The target is a toxin from Alphaproteobacteria, possibly just one domain of it.

Target sequence: MSVSYRFTRDAIEDLLSIWLYGDERWGEDQADRYQDELHAACQRIADGEAVTSVVEGKPDVRYLHCGRHFIFYVPSRSEVVVIAVLHERMDLPARLAKRLKGGA

Starting binder: EEEEEEEAERARRRAARFARFLDRLGLPPEEAIEILARMLKRAADGDSTSRFSVRILIFVLMYLVERFRRSNDDDDKVRKLFARYLDFLRRAQ

A model of the two together, with the target as the first chain:
């Protein structure tokens, strides 16, 4: 049985930025297809069908590589909370640390 | 003159597709508007988004505000959000 998944506001901004970049560079059809890919990966995480890893030093945070991005999330019994979707070439530890501090 | 109208129409279609993407995320319209305003402020203050993407964000914001204004919801709430975003856009230019 699958659980639901949700995005934090920061993760929503990540998805918006990814769509805007893709639309600007490759057009809206490609941007939409890539968003479908990211959402499908989130659904696989929620279904328990994805091979994911734990963020070193953050035992409550897991991640999955999808396309050119890492999807960072916190699982619970009732839902998966996606907290960040960050490009693989970003400084991932620095970006994730800012997201986990909160309030900023 | 005709090329300007065609480009404006293309921009509106792109804005409509982006608005549908936002709807897909399940956001209430007022929350979507607030998030877009935050992204515009970051783009205006920093270099997080290209100038083309800022223009699309402006079109999408105007589209969402117009769509929200046509609803049977509280007009005062829509008016305050719209005024805030117009002032924000003015400073962003």
């Amino acid at each position: 049985m699958s659980v639901s998944y949700r995005f934090t506001r920061d993760a929503i901004e990540d998805l918006l930025s990814i769509w805007l970049y893709g639309d600007e560079r490759w057009g809206e059809d490609q941007a939409d297809r890539y968003q479908d890919e990211l959402h499908a990966a989130c659904q696989r995480i929620a279904d328990g069908e994805a091979v994911t890893s734990v963020v070193e030093g953050k035992p409550d945070v897991r991640y999955l590589h999808c396309g050119r991005h890492f999807i960072f999330y916190v699982p619970s019994r009732s839902e998966v909370v996606v907290i960040a979707v960050l490009h693989e070439r970003m400084d991932l530890p620095a970006r994730l640390a800012k997201r986990l501090k909160g309030g900023a | 003159e005709e090329e300007e109208e065609e480009e404006a129409e293309r921009a509106r279609r792109r804005a409509a597709r982006f608005a549908r993407f936002l709807d897909r995320l399940g956001l209430p319209p007022e929350e979507a508007i607030e998030i877009l305003a935050r992204m515009l402020k970051r783009a205006a203050d920093g270099d997080s988004t290209s100038r083309f993407s800022v223009r699309i964000l402006i079109f999408v914001l105007m589209y969402l505000v117009e769509r929200f204004r046509r609803s049977n919801d509280d007009d005062d709430k829509v008016r305050k959000l719209f005024a805030r975003y117009l002032d924000f856009l003015r400073r962003a230019q």

Every structure and outcome here is a computed prediction, not a measurement.

## Design 1: position 34

In terms of predicted binding, E to Y at position 34 is an improvement over the starting binder. E34, in the binder's second helix, forms a salt bridge with target R9. The tyrosine rests against that arginine instead, and binder I35 joins it. A ring may suit this spot because arginine offers a flat head and a long stem to lie against. This design becomes the incumbent, the best so far and the base for further mutations.

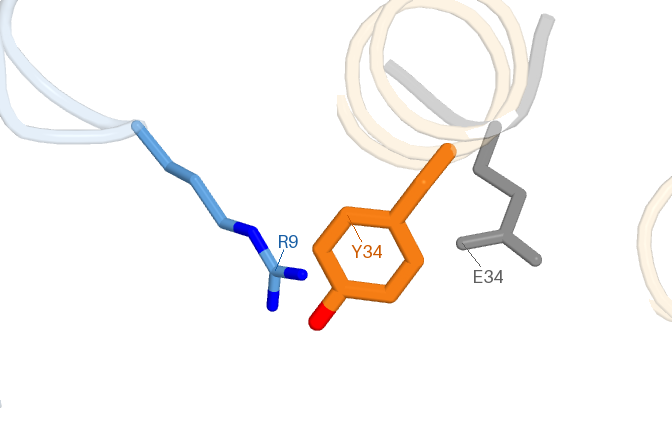
E to Y at position 34 beside target R9, with the old side chain gray, the new one orange and the target blue. The close-ups each come from a single predicted structure, whose polar contacts are dashed; only those that persist from model to model count as bonds in the text.

## Design 2: positions 17, 20 and 25

With R to Y at position 17, R to K at 20 and L to A at 25, the target is predicted to find the binder a far looser partner. All three lie in helix 1. In the incumbent, R17 touches target W19 and E28 and pairs with D23, R20 pairs with target E28, and L25 grazes target L16 and H39. The variant cannot be placed reliably, so no single mutation can be blamed. The incumbent stays.

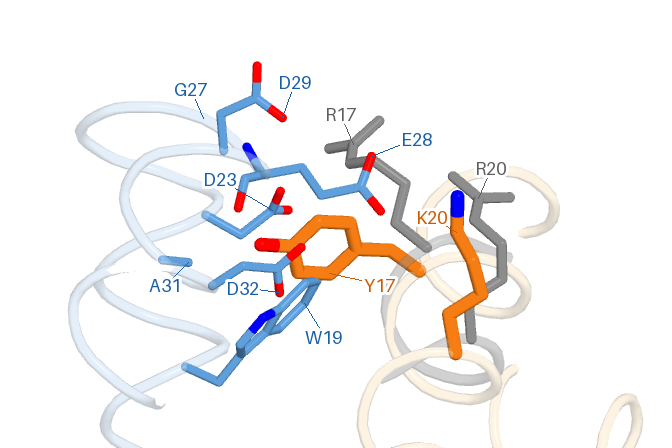
R to Y at 17 and R to K at 20, laid onto the earlier pose near target W19, D23 and E28.

## Design 3: position 22

With L to H at position 22, computed binding comes out much weaker than for the incumbent. L22, in helix 1, sits against target L16, and with histidine the model finds no convincing complex. A polar ring is probably a poor substitute in a greasy contact between leucines. The mutation is dropped.

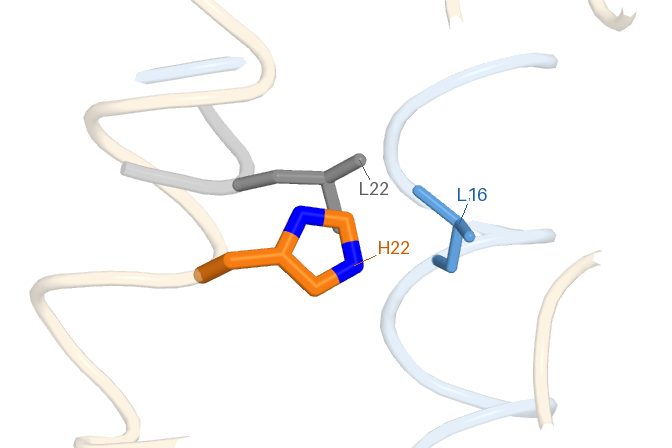
L to H at position 22, with target L16.

## Design 4: position 42

R to K at position 42 is predicted to leave complex formation about unaffected. R42, in helix 2, pairs with target D10 and E13 and leans on E13. Lysine keeps only the salt bridge to E13, which suggests that a positive charge is enough here. The incumbent retains its arginine.

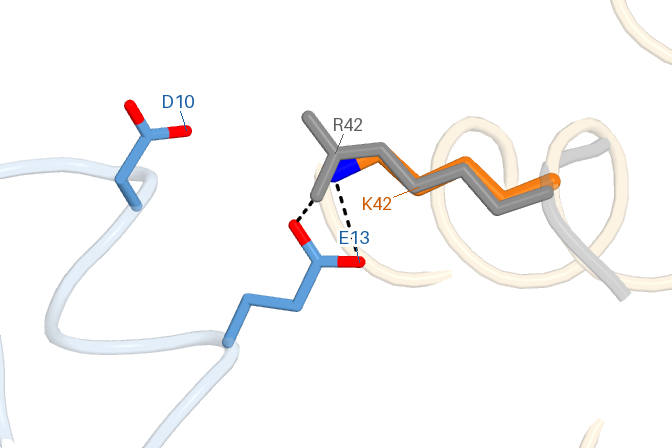
R to K at position 42, with target D10 and E13.

## Design 5: positions 14, 18 and 31

Together, R to K at position 14, F to L at 18 and E to D at 31 are a large step backward in predicted binding. In helix 1, R14 pairs with target D23, touches E24 and hydrogen-bonds to the backbone of L20, whereas lysine merely rests on L20. Shrinking F18 preserves contact with target L16 and W19 but loses L20.

In helix 2, D31 keeps the salt bridge to target R9, while I35 lets go of R9 and R42 stops leaning on target E13. These scattered losses may add up, and none of the mutations is kept.

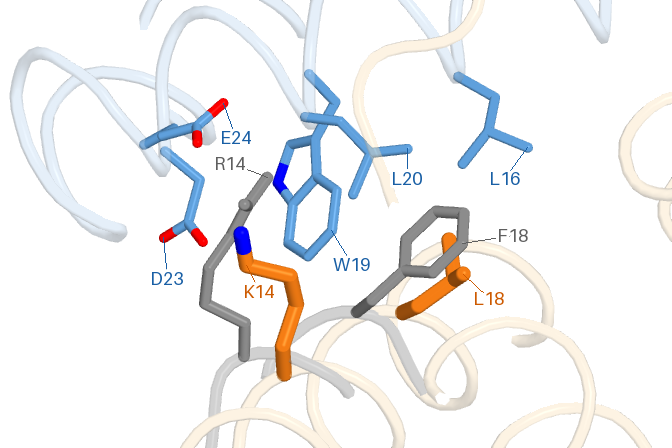
R to K at 14 and F to L at 18, with target L16, W19, L20, D23 and E24.

## Design 6: position 21

If F to L at position 21 is engineered into the binder, the target is expected to find it a tighter partner. Both side chains reach from helix 1 to target L16, W19 and Q35. The differences lie elsewhere: binder L25 now meets target F7 and binder S53 meets target L20, though R42 no longer leans on target E13. The smaller leucine may let neighboring surfaces settle together. This is the new incumbent.

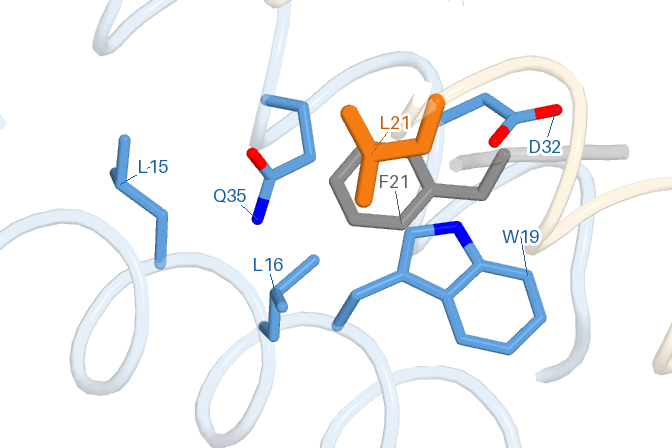
F to L at position 21, with target L16, W19 and Q35.

## Design 7: positions 18, 22 and 36

With F to S at position 18, L to V at 22 and L to Y at 36, predicted binding comes out weaker than for the incumbent. In helix 1, serine keeps target W19 but gives up L16 and L20, and valine falls out of regular contact with L16. From helix 2, tyrosine lies against target L16, which L36 only brushes.

The charges also rearrange: binder R14 loses target E28, while R17 gains D23 and R42 gains D10. Thinner hydrophobic cover from helix 1 is a plausible cause of the decline. The incumbent stays.

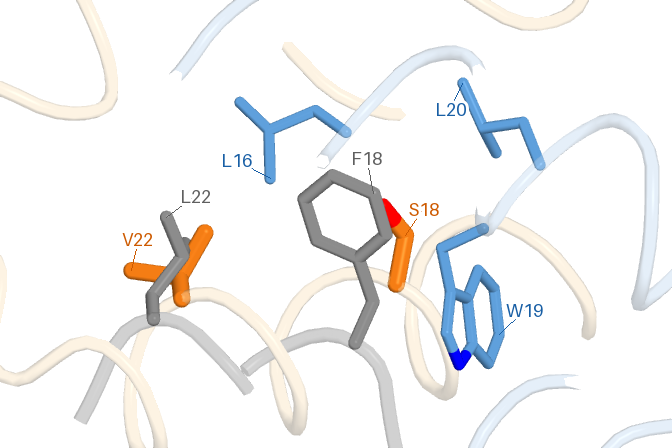
F to S at 18 and L to V at 22, with target L16, W19 and L20.

## Design 8: positions 14, 38 and 42

Combining R to N at position 14, R to Q at 38 and R to N at 42 is predicted to strongly disfavor complex formation. In the incumbent, R14 in helix 1 pairs with target D23 and E28. In helix 2, R38 pairs with target D10 and E13, and R42 with E13. Neutral amides cannot form these salt bridges, which may be why no dependable binding arrangement emerges. The set is discarded.

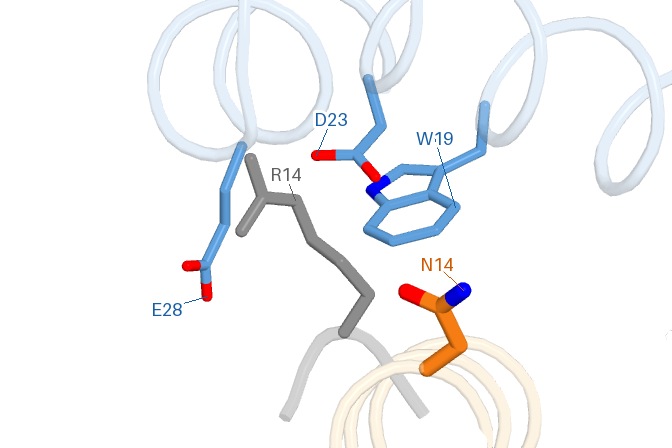
R to N at position 14, with target W19, D23 and E28.

## Design 9: position 17

In terms of modelled binding, R to F at position 17 is a step backward from the incumbent. The ring preserves this helix 1 residue's contact with target W19 and E28, but the salt bridges to E28, D29 and D32 vanish. Hydrophobic contact apparently cannot replace a positive charge beside this acidic cluster, and R17 stays.

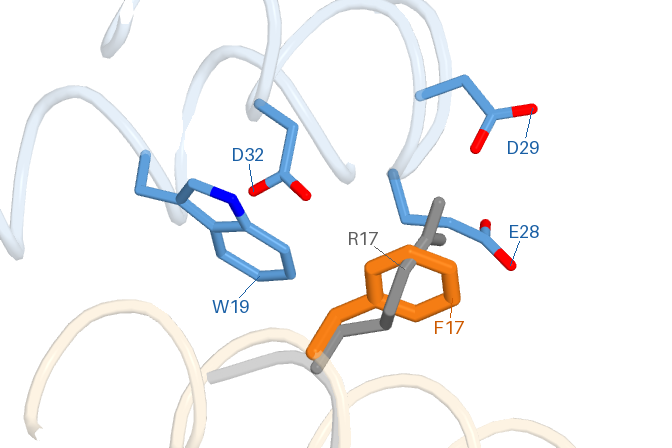
R to F at position 17, with target W19, E28, D29 and D32.

## Design 10: position 27

Given L to F at position 27, the target is predicted to find the binder a much looser partner. L27 sits in the loop between the first two helices and touches target I12. With phenylalanine, the binder's placement becomes uncertain. The rigid ring may be too bulky for this turn, though there is no reliable structure to confirm that. The leucine remains.

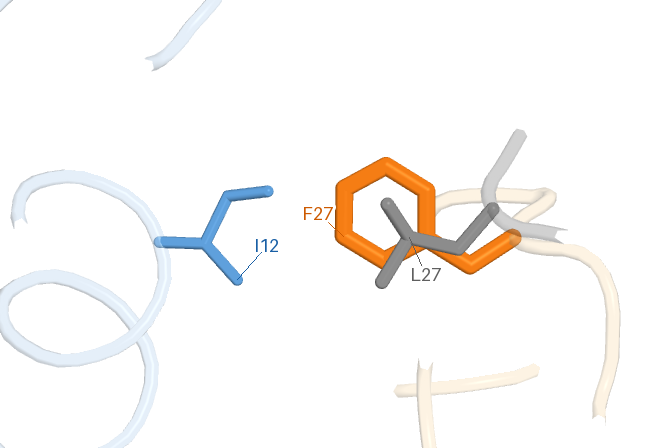
L to F at position 27, with target I12.

## Design 11: positions 14, 25 and 36

With R to K at position 14, L to F at 25 and L to I at 36, computed binding comes out stronger than for the incumbent. In helix 1, L25 reaches only target F7, while phenylalanine spreads across F7, I12, L15 and H39. K14 keeps the salt bridges to target D23 and E28, and I36 in helix 2 skims target L16 just as leucine does.

Filling that largely hydrophobic hollow with F25 is the likeliest explanation, though the mutation is not tested alone. All three carry forward in the new incumbent.

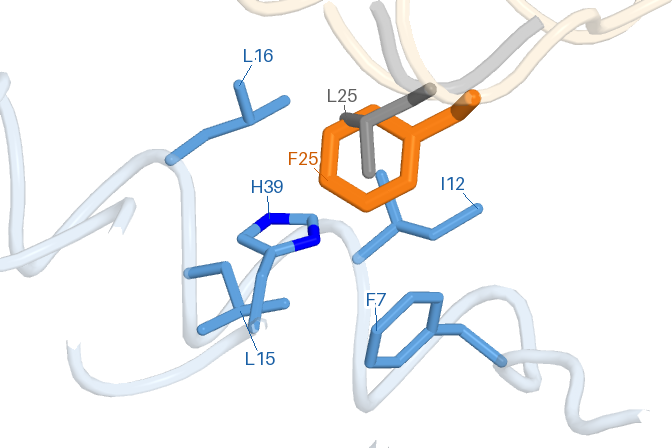
L to F at position 25, with target F7, I12, L15 and H39.

## Design 12: positions 18, 31 and 46

F to L at position 18, E to D at 31 and G to A at 46 likely leave complex formation about unchanged in the model. This time L18 keeps target L16, W19 and L20, and D31 still pairs with target R9. Position 46, in a loop, stays off the interface.

Each mutation from the poorly rated design 5 has now appeared in a design that holds up, so their effects seem to depend on context. The incumbent stays.

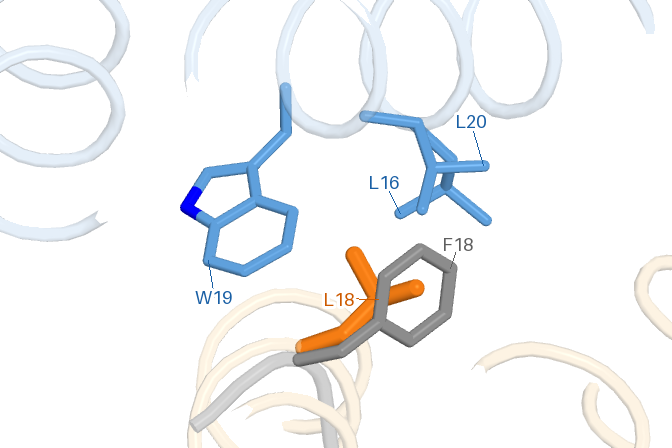
F to L at position 18, with target L16, W19 and L20.

## Design 13: positions 17, 25 and 34

For predicted binding, R to K at position 17, F to W at 25 and Y to F at 34 amount to a step backward. K17 still pairs with target E28 and D32 but loses D29 and W19. W25 gains target L16 and a hydrogen bond to H39 but leaves F7, and nearby binder L21 loses target Q35. F34 rests on target R9 as tyrosine does. Either lysine's shorter reach or tryptophan's bulk could be responsible, and the set is dropped.

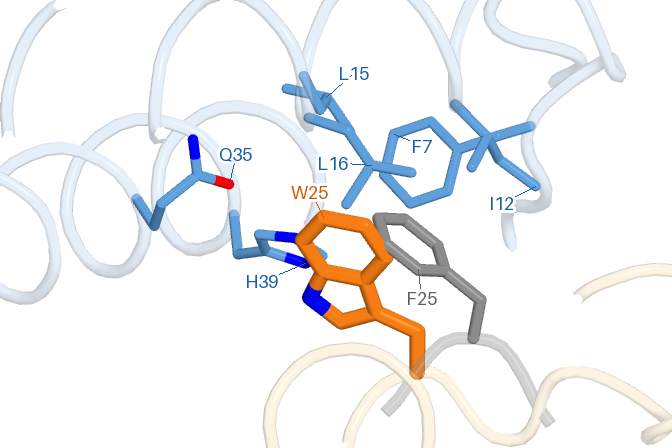
F to W at position 25, with target F7, I12, L15, L16 and H39.

## Design 14: positions 27, 38 and 56

With L to I at position 27, R to L at 38 and I to L at 56, the target is expected to find the binder a looser partner. I27 in the loop keeps target I12, and L56 in helix 3 keeps target L20. L38, however, forfeits the salt bridges to target D10 and E13 and only grazes R9.

The binder also shifts, with K14 trading target E28 for E24 and R17 trading D29 for D23. The lost charge at 38 is the leading suspect, though it is not isolated. The incumbent stays.

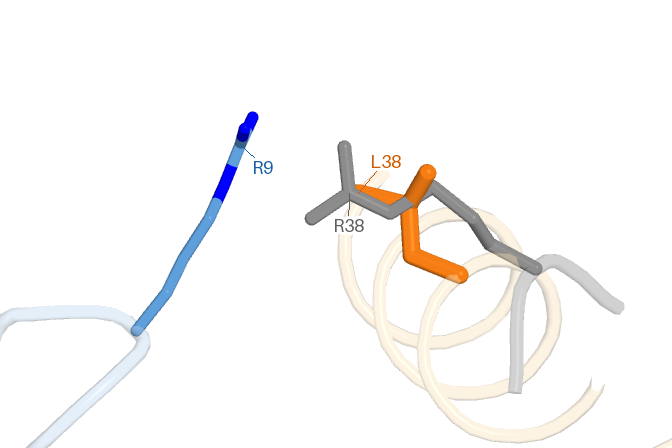
R to L at position 38 near target R9, with the old binder laid onto the new pose.

## Design 15: positions 14, 21 and 53

With K to Y at position 14, L to I at 21 and S to N at 53, predicted binding comes out far weaker. Y14 touches target W19 and L20 and hydrogen-bonds to D23, but cannot make lysine's salt bridges. I21 retains target W19 while losing L16 and Q35.

In helix 3, N53 scarcely reaches target L20, and L57 loses it. Binder R17 also gives up target D29 and D32, gaining D23. Both charge pairing and hydrophobic fit appear to suffer, and nothing is kept.

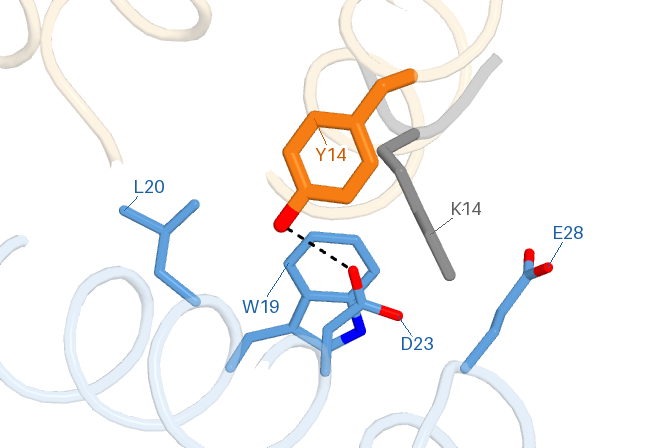
K to Y at position 14, with target W19, L20, D23 and E28.

## Design 16: position 66

E to P at position 66 is predicted to leave complex formation roughly unaffected. Neither residue engages the target from this part of helix 3, and the only gain is binder R38 leaning on target E13. Proline tends to disrupt helices, so an unchanged interface is no assurance about folding. The incumbent keeps E66.

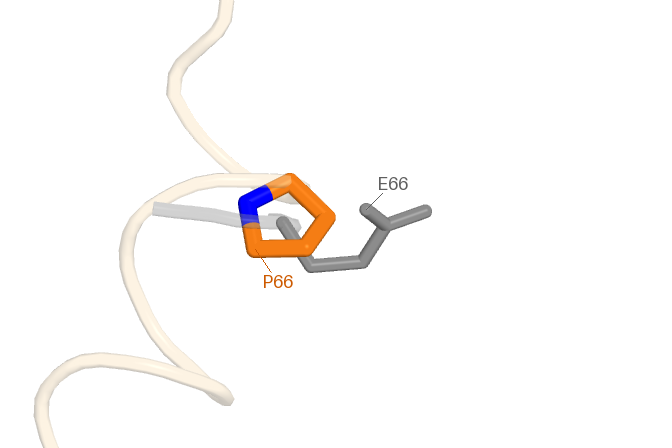
E to P at position 66, with no target residue close enough to draw.

## Design 17: positions 17, 34 and 52

In terms of predicted binding, R to F at position 17, Y to D at 34 and F to W at 52 are a step backward. F17 again loses the salt bridges to target E28, D29 and D32. D34 trades the ring contact with target R9 for a salt bridge, much like the starting glutamate. In helix 3, W52 rests on target E24, whereas F52 only brushes D23. Designs 1 and 9 suggest that the first two mutations both cost something. The incumbent stays.

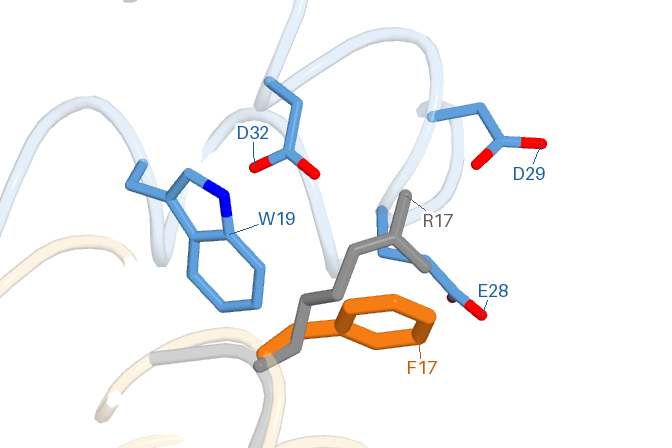
R to F at position 17, with target W19, E28, D29 and D32.

## What this target wants

The best overall is design 11, predicted to bind far better than the starting binder and modelled with a confident interface. It carries R to K at position 14, F to L at 21, L to F at 25, E to Y at 34 and L to I at 36.

Final binder: EEEEEEEAERARRKAARFARLLDRFGLPPEEAIYIIARMLKRAADGDSTSRFSVRILIFVLMYLVERFRRSNDDDDKVRKLFARYLDFLRRAQ

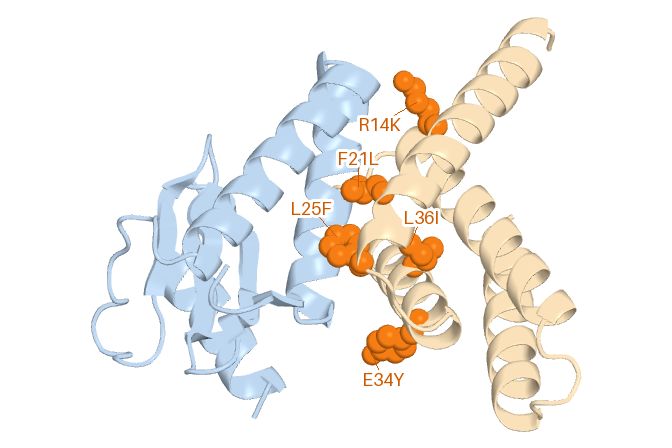
The final complex, with the target pale blue, the binder pale orange and the mutated side chains as orange spheres.

The predictions favor well-fitted hydrophobic side chains over the target's I12, L16, W19 and L20. On the binder, that means phenylalanine or, in some contexts, leucine at 18, and leucines at 21, 22 and 27. Phenylalanine at 25 extends the contact to target F7, L15 and H39. Binder I35 and M39 add cover from helix 2, while S53, I56 and L57 gather around target L20.

Around this core, the predictions favor positive charge facing the target's acids: lysine or arginine at 14 for D23 and E28, arginine at 17 for E28, D29 and D32, arginine at 38 for D10 and E13, and either residue at 42 for E13. Target R9 appears best served by tyrosine at 34, with an acid at 31 supplying the salt bridge.

The changes to avoid, by these predictions, are histidine at 22, phenylalanine at 17 or 27, and combinations that strip away positive charges or hydrophobic cover. Side-chain size has to be judged site by site, since leucine is favored over phenylalanine at 21 while the reverse appears true at 25.